Biochemist: The target is Prp, a ribosomal processing cysteine protease from Bacillota, and the binder is a nanobody.

Target: MISVAITKRNNQYYSILFDGHAGYDDAGYDIVCSAVSVLVLNTINSIEKFTDDAMTTEFVEEDGHIFTTFPESLSEKSQVLLDAMLLGLEEIQKQYGDEYISLLYKEV

Starting nanobody: EVQLVESGGGLVQAGGSLGLSCSASGLTVRDSSTGWYRQAPGKQREFVARIFALDEEVYADTVKGRFTISRDNAKNTVYLQMNSLKPEDTAVYYCSSIDRNQNRYWGQGTLVTVSS

Here is the predicted structure of the unmutated complex.
Amino acid sequence: MISVAITKRNNQYYSILFDGHAGYDDAGYDIVCSAVSVLVLNTINSIEKFTDDAMTTEFVEEDGHIFTTFPESLSEKSQVLLDAMLLGLEEIQKQYGDEYISLLYKEV
Amino acid sequence: EVQLVESGGGLVQAGGSLGLSCSASGLTVRDSSTGWYRQAPGKQREFVARIFALDEEVYADTVKGRFTISRDNAKNTVYLQMNSLKPEDTAVYYCSSIDRNQNRYWGQGTLVTVSS
């Protein structure tokens, strides 16, 4: 199961944890994993490219882990990019179901 | 020179508990991503648990709710508390850390045997 945990603090994005470990030969998991990982990575890369917002990302590619944190306030551009990412993730979950992708929303 | 040294392995009965330690030198566990992996005889090494720089944790589905990863930055050590152990948890357990430059380091492993 692919999982994405989104943490907010004071109604603002604080961190994203992507866990894409499948370990199985199900083509449906491969498709969902690819779609989710591209969506997460494109969002991270867009924030880095188009904004000056503070952001730190840890990658563990062989385990399929991405952990990104936002230690400071985010610009409107980053908020829109992250909202667009969530829209895409929610649509993937709706199409494939909770057995393929888990979205967890946390407030700290 | 980076070294990771696992300790705490041993023989334990099913349903029991065991705590593993991974002591690091040459890198700072506060600034790195540290994970536990295991390899049973005749099987590929598999991911068990990982702790990230802000103490965010990820677990393999097979160990969720039974295992807890933690970190003590003052001792430069990462721990794996294993509860409700099963015979299928029998393996050599390795710790591995990835630094900010994406260099990966491995310990030599510690054997855990869970008897029925």
């Amino acid at each position: 199961m692919i999982s994405v945990a989104i943490t907010k603090r004071n109604n603002q994005y604080y961190s994203i944890l992507f866990d894409g470990h499948a370990g199985y030969d199900d083509a449906g998991y491969d498709i969902v994993c690819s779609a989710v990982s591209v969506l997460v990575l494109n969002t991270i890369n867009s924030i880095e490219k188009f904004t000056d917002d503070a952001m730190t990302t840890e990658f563990v590619e062989e385990d399929g882990h991405i952990f990104t944190t936002f230690p400071e306030s985010l610009s409107e551009k980053s908020q829109v990019l992250l909202d667009a990412m969530l829209l895409g993730l929610e649509e993937i979950q709706k199409q494939y179901g909770d057995e393929y992708i888990s979205l967890l929303y946390k407030e700290v | 020179e980076v070294q990771l040294v696992e300790s705490g392995g041993g023989l334990v009965q099913a349903g029991g508990s065991l705590g593993l330690s991974c002591s690091a030198s040459g890198l700072t566990v506060r600034d790195s991503s540290t994970g536990w992996y295991r390899q049973a005889p005749g099987k590929q090494r598999e991911f068990v648990a990982r702790i990230f720089a802000l103490d965010e944790e990820v677990y393999a589905d097979t160990v969720k709710g039974r295992f807890t990863i933690s970190r003590d930055n003052a001792k430069n050590t990462v721990y794996l508390q294993m509860n409700s152990l099963k015979p299928e948890d029998t393996a050599v357990y390795y710790c591995s850390s990835i630094d900010r430059n994406q260099n990966r380091y491995w310990g030599q492993g510690t054997l855990v045997t869970v008897s029925s």

Where is the site?

Structural biologist: It spans target strands carrying L17, E58, V60, H65 and F67, plus an acidic helical stretch, E61 to D63. The nanobody, numbered sequentially, meets it with CDR2, CDR3 and some framework. All structures and binding changes here are computed, not measured. Each variant builds on the best design so far and is compared with it.

Biochemist: Tell me if F to S at position 52, with R to N at position 104, compromises binding.

Structural biologist: Yes, predicted binding falls sharply. F52 in CDR2 lies against target L17, E58, H65 and F67, while R104 in CDR3 forms a salt bridge with target E62. With the ring and charge gone, no reliable pose emerges, though either edit could be responsible.

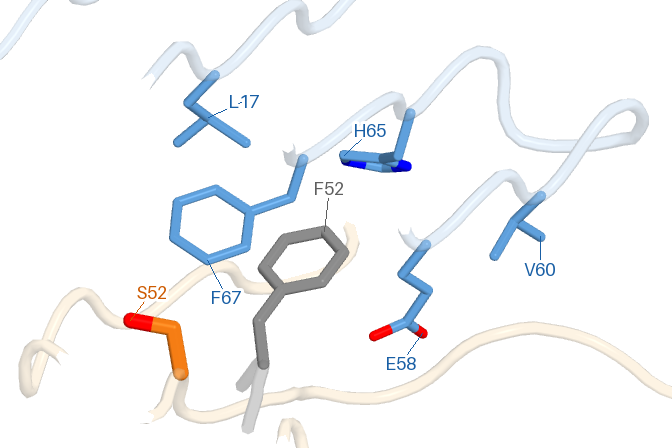
F to S at position 52 near target L17, E58, H65 and F67, with the old side chain gray, the new one orange and target residues blue. Dashes in these pictures mark polar contacts in a single prediction; only those that persist from model to model count as bonds in the text.

Biochemist: Should E to T at position 57 go into the affinity-maturation round?

Structural biologist: Yes, it boosts predicted binding and is carried forward. Either residue at this CDR2 position only grazes target L17, so contacts don't explain the gain. Shedding a negative charge near an acidic target may help.

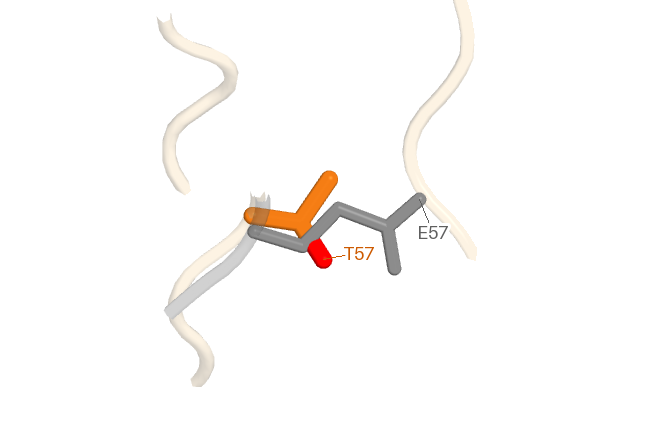
E to T at position 57, with no target residue close enough to draw.

Biochemist: Is binding lower or higher after R to F at position 50 and E to M at position 56?

Structural biologist: Much lower in the model, with no convincing pose. Both CDR2 residues normally form salt bridges, R50 with target D63 and E56 with target K106. Neutral replacements can make neither.

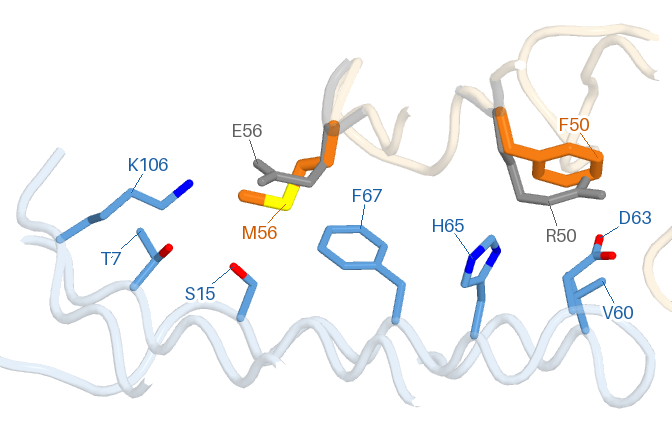
R to F at position 50 and E to M at position 56, overlaid on the earlier pose near target D63 and K106.

Biochemist: Is binding preserved, improved or reduced following A to H at position 53?

Structural biologist: Preserved, by prediction, so alanine stays. Histidine keeps this CDR2 residue's backbone hydrogen bond to target E58, adds hydrogen bonds to E58 and T69, and rests against the target's T56, E58, F67 and T69. Burying polar groups may cost what those contacts earn.

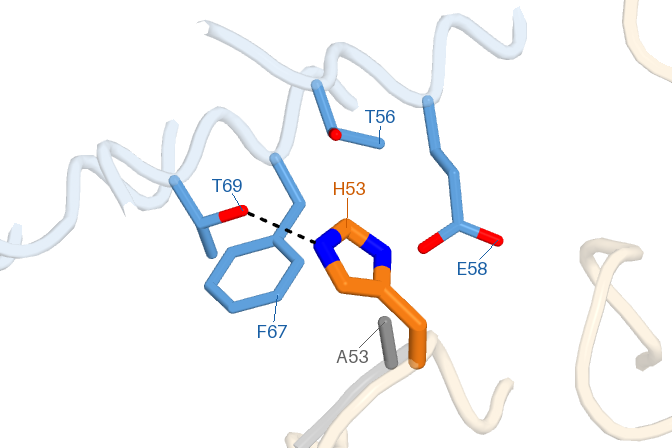
A to H at position 53 beside target T56, E58, F67 and T69.

Biochemist: Does S to L at position 32, with R to P at position 50, strengthen or weaken the complex?

Structural biologist: It greatly weakens the modelled complex, leaving the pose uncertain. S32 in CDR1 only brushes target E58, whereas R50 pairs with D63 and contacts V60 and H65. Proline lacks that charge and reach and may distort the backbone, though leucine could contribute too.

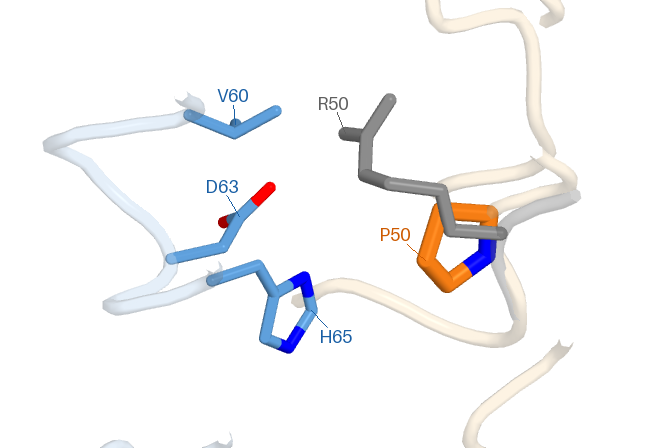
R to P at position 50, overlaid on the earlier pose near target V60, D63 and H65.

Biochemist: Verdict on S to A at position 33?

Structural biologist: Predicted neutral, and not adopted. Both small side chains at this CDR1 position just skim target E58 and V60, so the hydroxyl seems to matter little here.

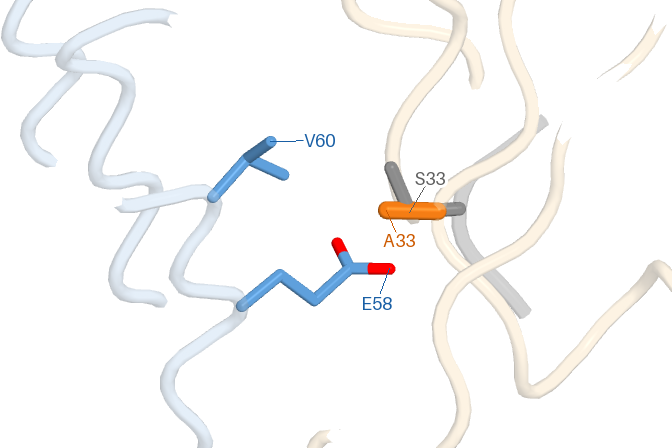
S to A at position 33 near target E58 and V60.

Biochemist: Tell me if S to Y at position 33 compromises binding.

Structural biologist: Yes, computed binding is weaker. Tyrosine presses against target E58 and V60, which serine hardly reaches. Since alanine is tolerated, the ring probably crowds a space suited to something small.

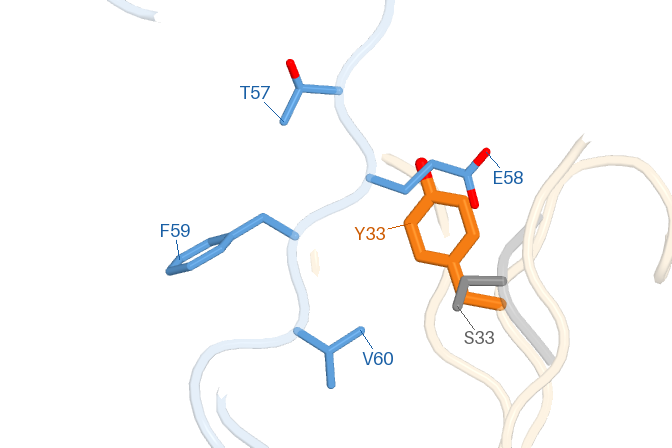
S to Y at position 33 beside target E58 and V60.

Biochemist: Should S to G at position 32 and E to L at position 56 be taken forward?

Structural biologist: No, together they undermine predicted binding. Glycine gives up a faint contact with target E58. Leucine still touches target L17 and F67 but cannot pair with K106. Despite a few new contacts elsewhere, binder R50 loses its bridge to D63, and binder A53 its backbone bond to E58. The edits' shares can't be separated.

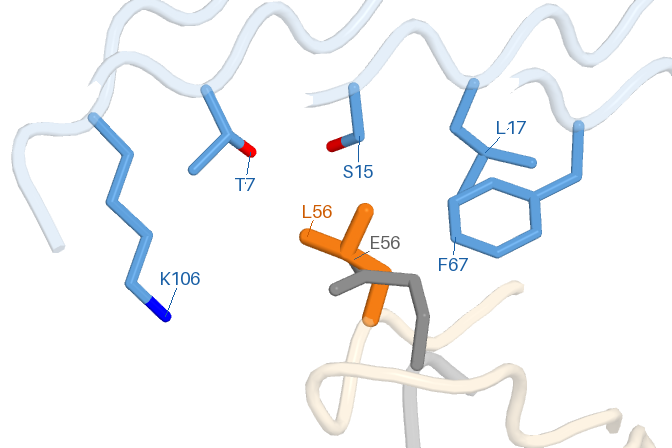
E to L at position 56 near target L17, F67 and K106.

Biochemist: Is binding lower or higher after R to Y at position 50 and F to K at position 52?

Structural biologist: Predicted far lower, with no dependable pose. Tyrosine cannot offset the charge of target D63, and lysine brings a charge to the largely nonpolar patch around target L17 and F67.

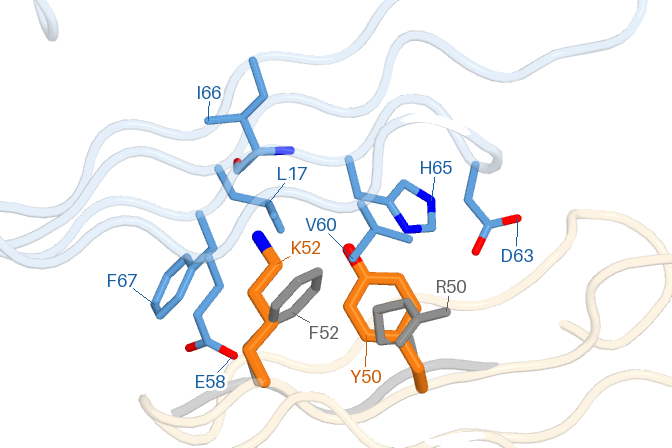
R to Y at position 50 and F to K at position 52, overlaid on the earlier pose near target L17, D63, H65 and F67.

Biochemist: Is binding preserved, improved or reduced following F to P at position 52 and L to R at position 54?

Structural biologist: Heavily reduced in the model, which finds no settled pose. The F52 ring is lost, and L54, which lies against target Y14 and T69, becomes charged. Either edit could disrupt CDR2's packing.

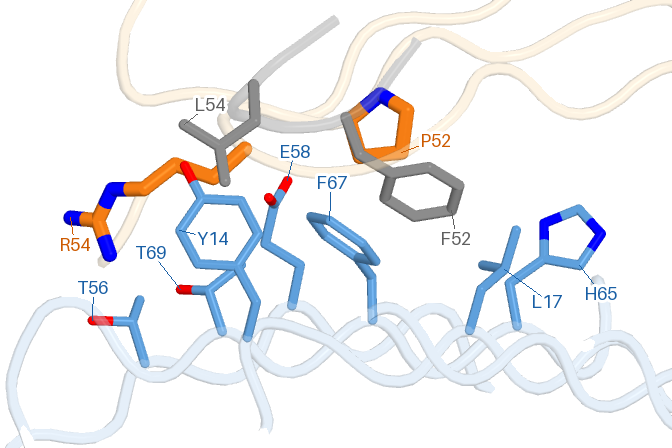
F to P at position 52 and L to R at position 54, overlaid on the earlier pose near target Y14, L17, F67 and T69.

Biochemist: Does F to K at position 52, alone, strengthen or weaken the complex?

Structural biologist: It severely weakens the predicted complex, again without a trustworthy pose, so this edit suffices even with R50 intact. A flexible, charged chain presumably cannot replace a flat ring against target L17, H65 and F67.

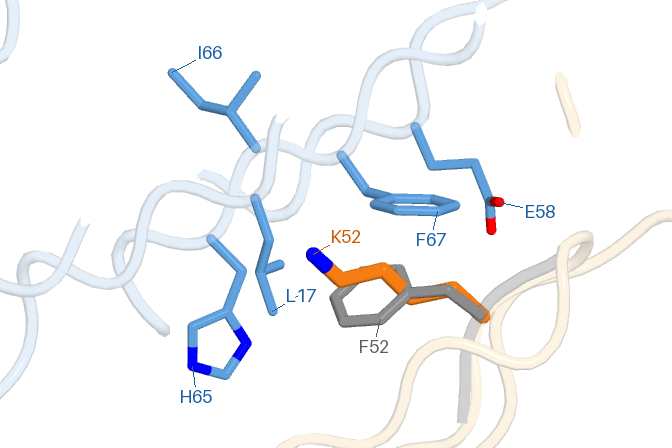
F to K at position 52, overlaid on the earlier pose near target L17, E58, H65 and F67.

Biochemist: Verdict on F to Y at position 52?

Structural biologist: Strongly detrimental, as modelled. Tyrosine retains target L17, E58 and F67 and reaches V60, but hydrogen-bonds to H65 instead of packing against it. Although other contacts form, binder A53 loses its backbone bond to E58, and binder R104 a salt bridge to D63. Even one extra hydroxyl seems to unsettle the fit.

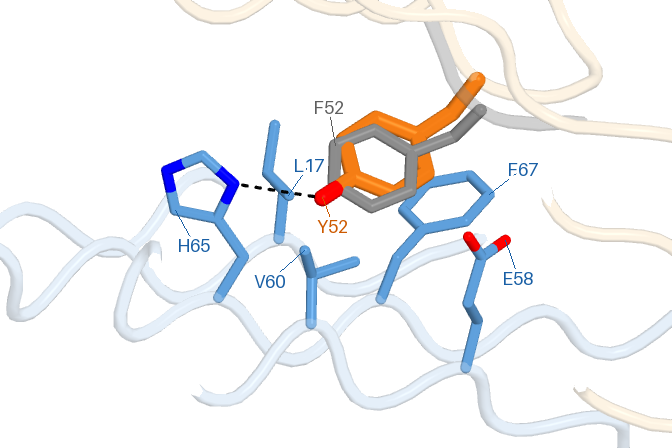
F to Y at position 52 among target L17, E58, V60, H65 and F67.

Biochemist: Tell me if R to N at position 50 compromises binding.

Structural biologist: Yes, drastically in the prediction, and no clear pose remains. Asparagine is polar but short and neutral, so it probably replaces neither the bridge to target D63 nor the packing against V60 and H65.

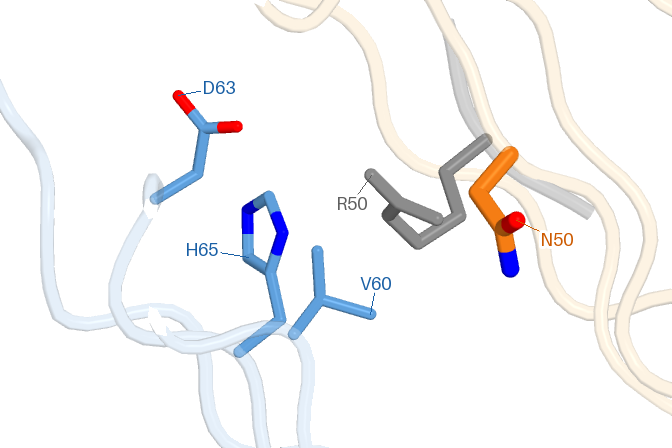
R to N at position 50 near target V60, D63 and H65.

Biochemist: Should R to H at position 50 go into affinity maturation?

Structural biologist: No, expected binding drops steeply. Histidine still touches target V60 but loses H65 and the D63 bridge. Binder R104 also lets go of D63, and binder Q102 of the target's F59 backbone. This position appears to need arginine's length and dependable charge.

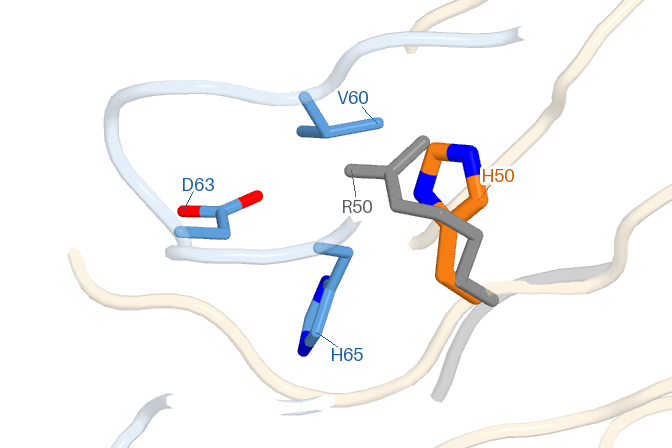
R to H at position 50 near target V60, D63 and H65.

Biochemist: Is binding lower or higher after R to N at position 104 alone?

Structural biologist: Computed to be lower. In the best design so far, R104 bridges both target E62 and D63, while asparagine scarcely reaches E62. The charge pairing seems useful, though losing it costs less than replacing R50.

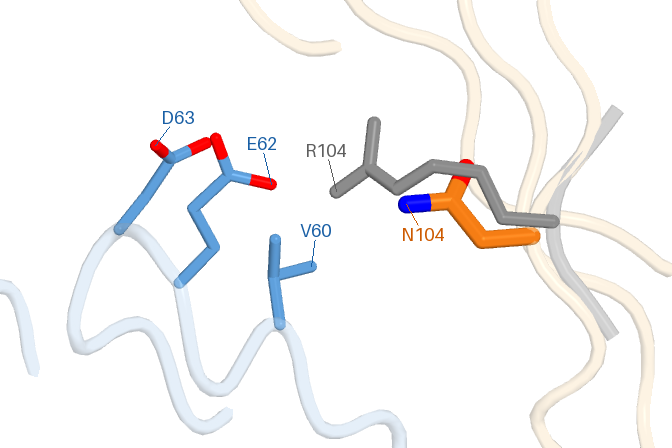
R to N at position 104 near target E62 and D63.

Biochemist: Is binding preserved, improved or reduced following F to Y at position 52 and E to D at position 56?

Structural biologist: Greatly reduced by prediction, with no credible pose. Aspartate keeps the charge but has less reach toward target K106, L17 and F67. Tyrosine alone is already very costly, so this says little about aspartate.

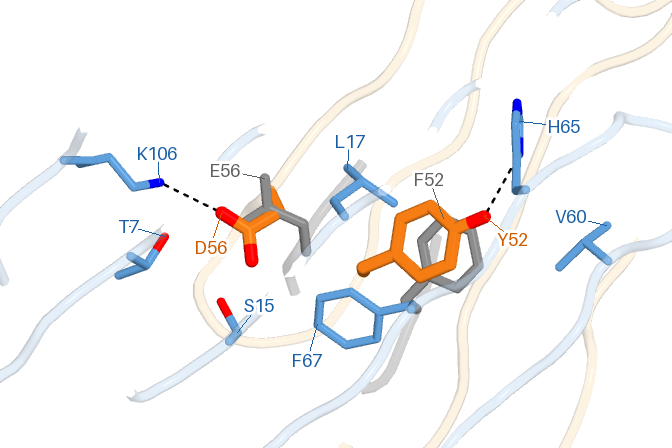
F to Y at position 52 and E to D at position 56 near target L17, H65, F67 and K106.

Biochemist: Does I to V at position 98 strengthen or weaken the complex?

Structural biologist: It strengthens the modelled complex and is kept. Both CDR3 side chains rest on target V60, and binder S33 now hydrogen-bonds to target E58. The smaller residue may allow closer seating, but that bond also appears in weaker variants, so it isn't a full explanation.

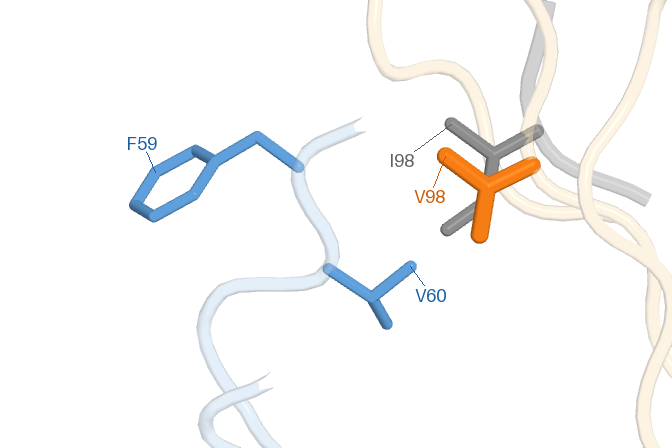
I to V at position 98 beside target F59 and V60.

Biochemist: Verdict on A to H at position 53 with V to L at position 58?

Structural biologist: Predicted beneficial, and both are kept. Histidine again contacts target T56 and F67 and hydrogen-bonds to E58 and T69. Binder L58 in CDR2 keeps valine's contacts with target D19 and H65, but not L17. Binder Q102 gains a bond to the target's E61 backbone, while several contacts go, including the bridge from binder E56 to K106. Histidine alone is neutral in an earlier background and leucine is never tried alone, so the credit goes to the pair.

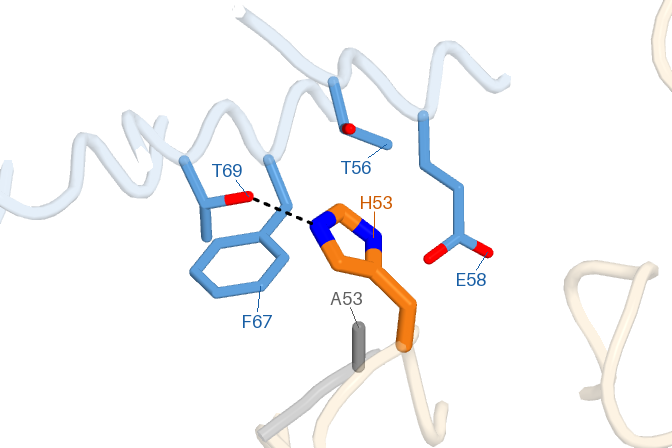
A to H at position 53 beside target T56, E58, F67 and T69.

Biochemist: Which design is best overall?

Structural biologist: That one, combining E to T at position 57, I to V at position 98, A to H at position 53 and V to L at position 58. It has a confidently modelled interface and far better predicted binding than the start.

Final nanobody: EVQLVESGGGLVQAGGSLGLSCSASGLTVRDSSTGWYRQAPGKQREFVARIFHLDETLYADTVKGRFTISRDNAKNTVYLQMNSLKPEDTAVYYCSSVDRNQNRYWGQGTLVTVSS

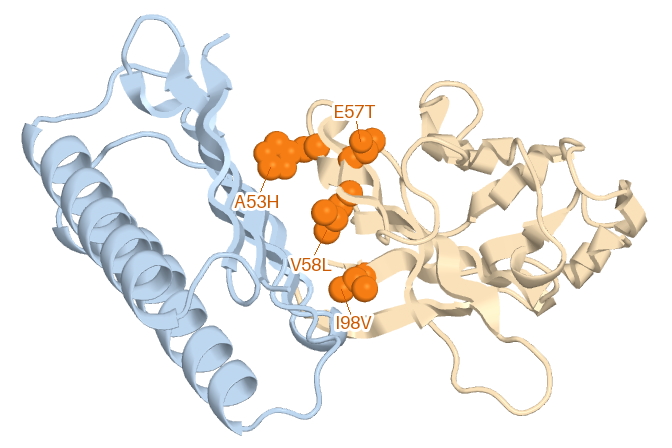
The final complex, with the target pale blue, the binder pale orange and side chains that differ from the start as orange spheres.

Biochemist: So what does this target want from a binder?

Structural biologist: The predictions favor phenylalanine at binder position 52, against target L17, E58, H65 and F67, and arginines at 50 and 104, facing target D63 and E62. Binder Y37 and Q102 add hydrogen bonds, though neither is varied. Around that core, they favor a small residue at 33, valine at 98, threonine at 57, and histidine at 53 together with leucine at 58. They argue against bulk at 33, losing either arginine, and any tested replacement for F52, even tyrosine.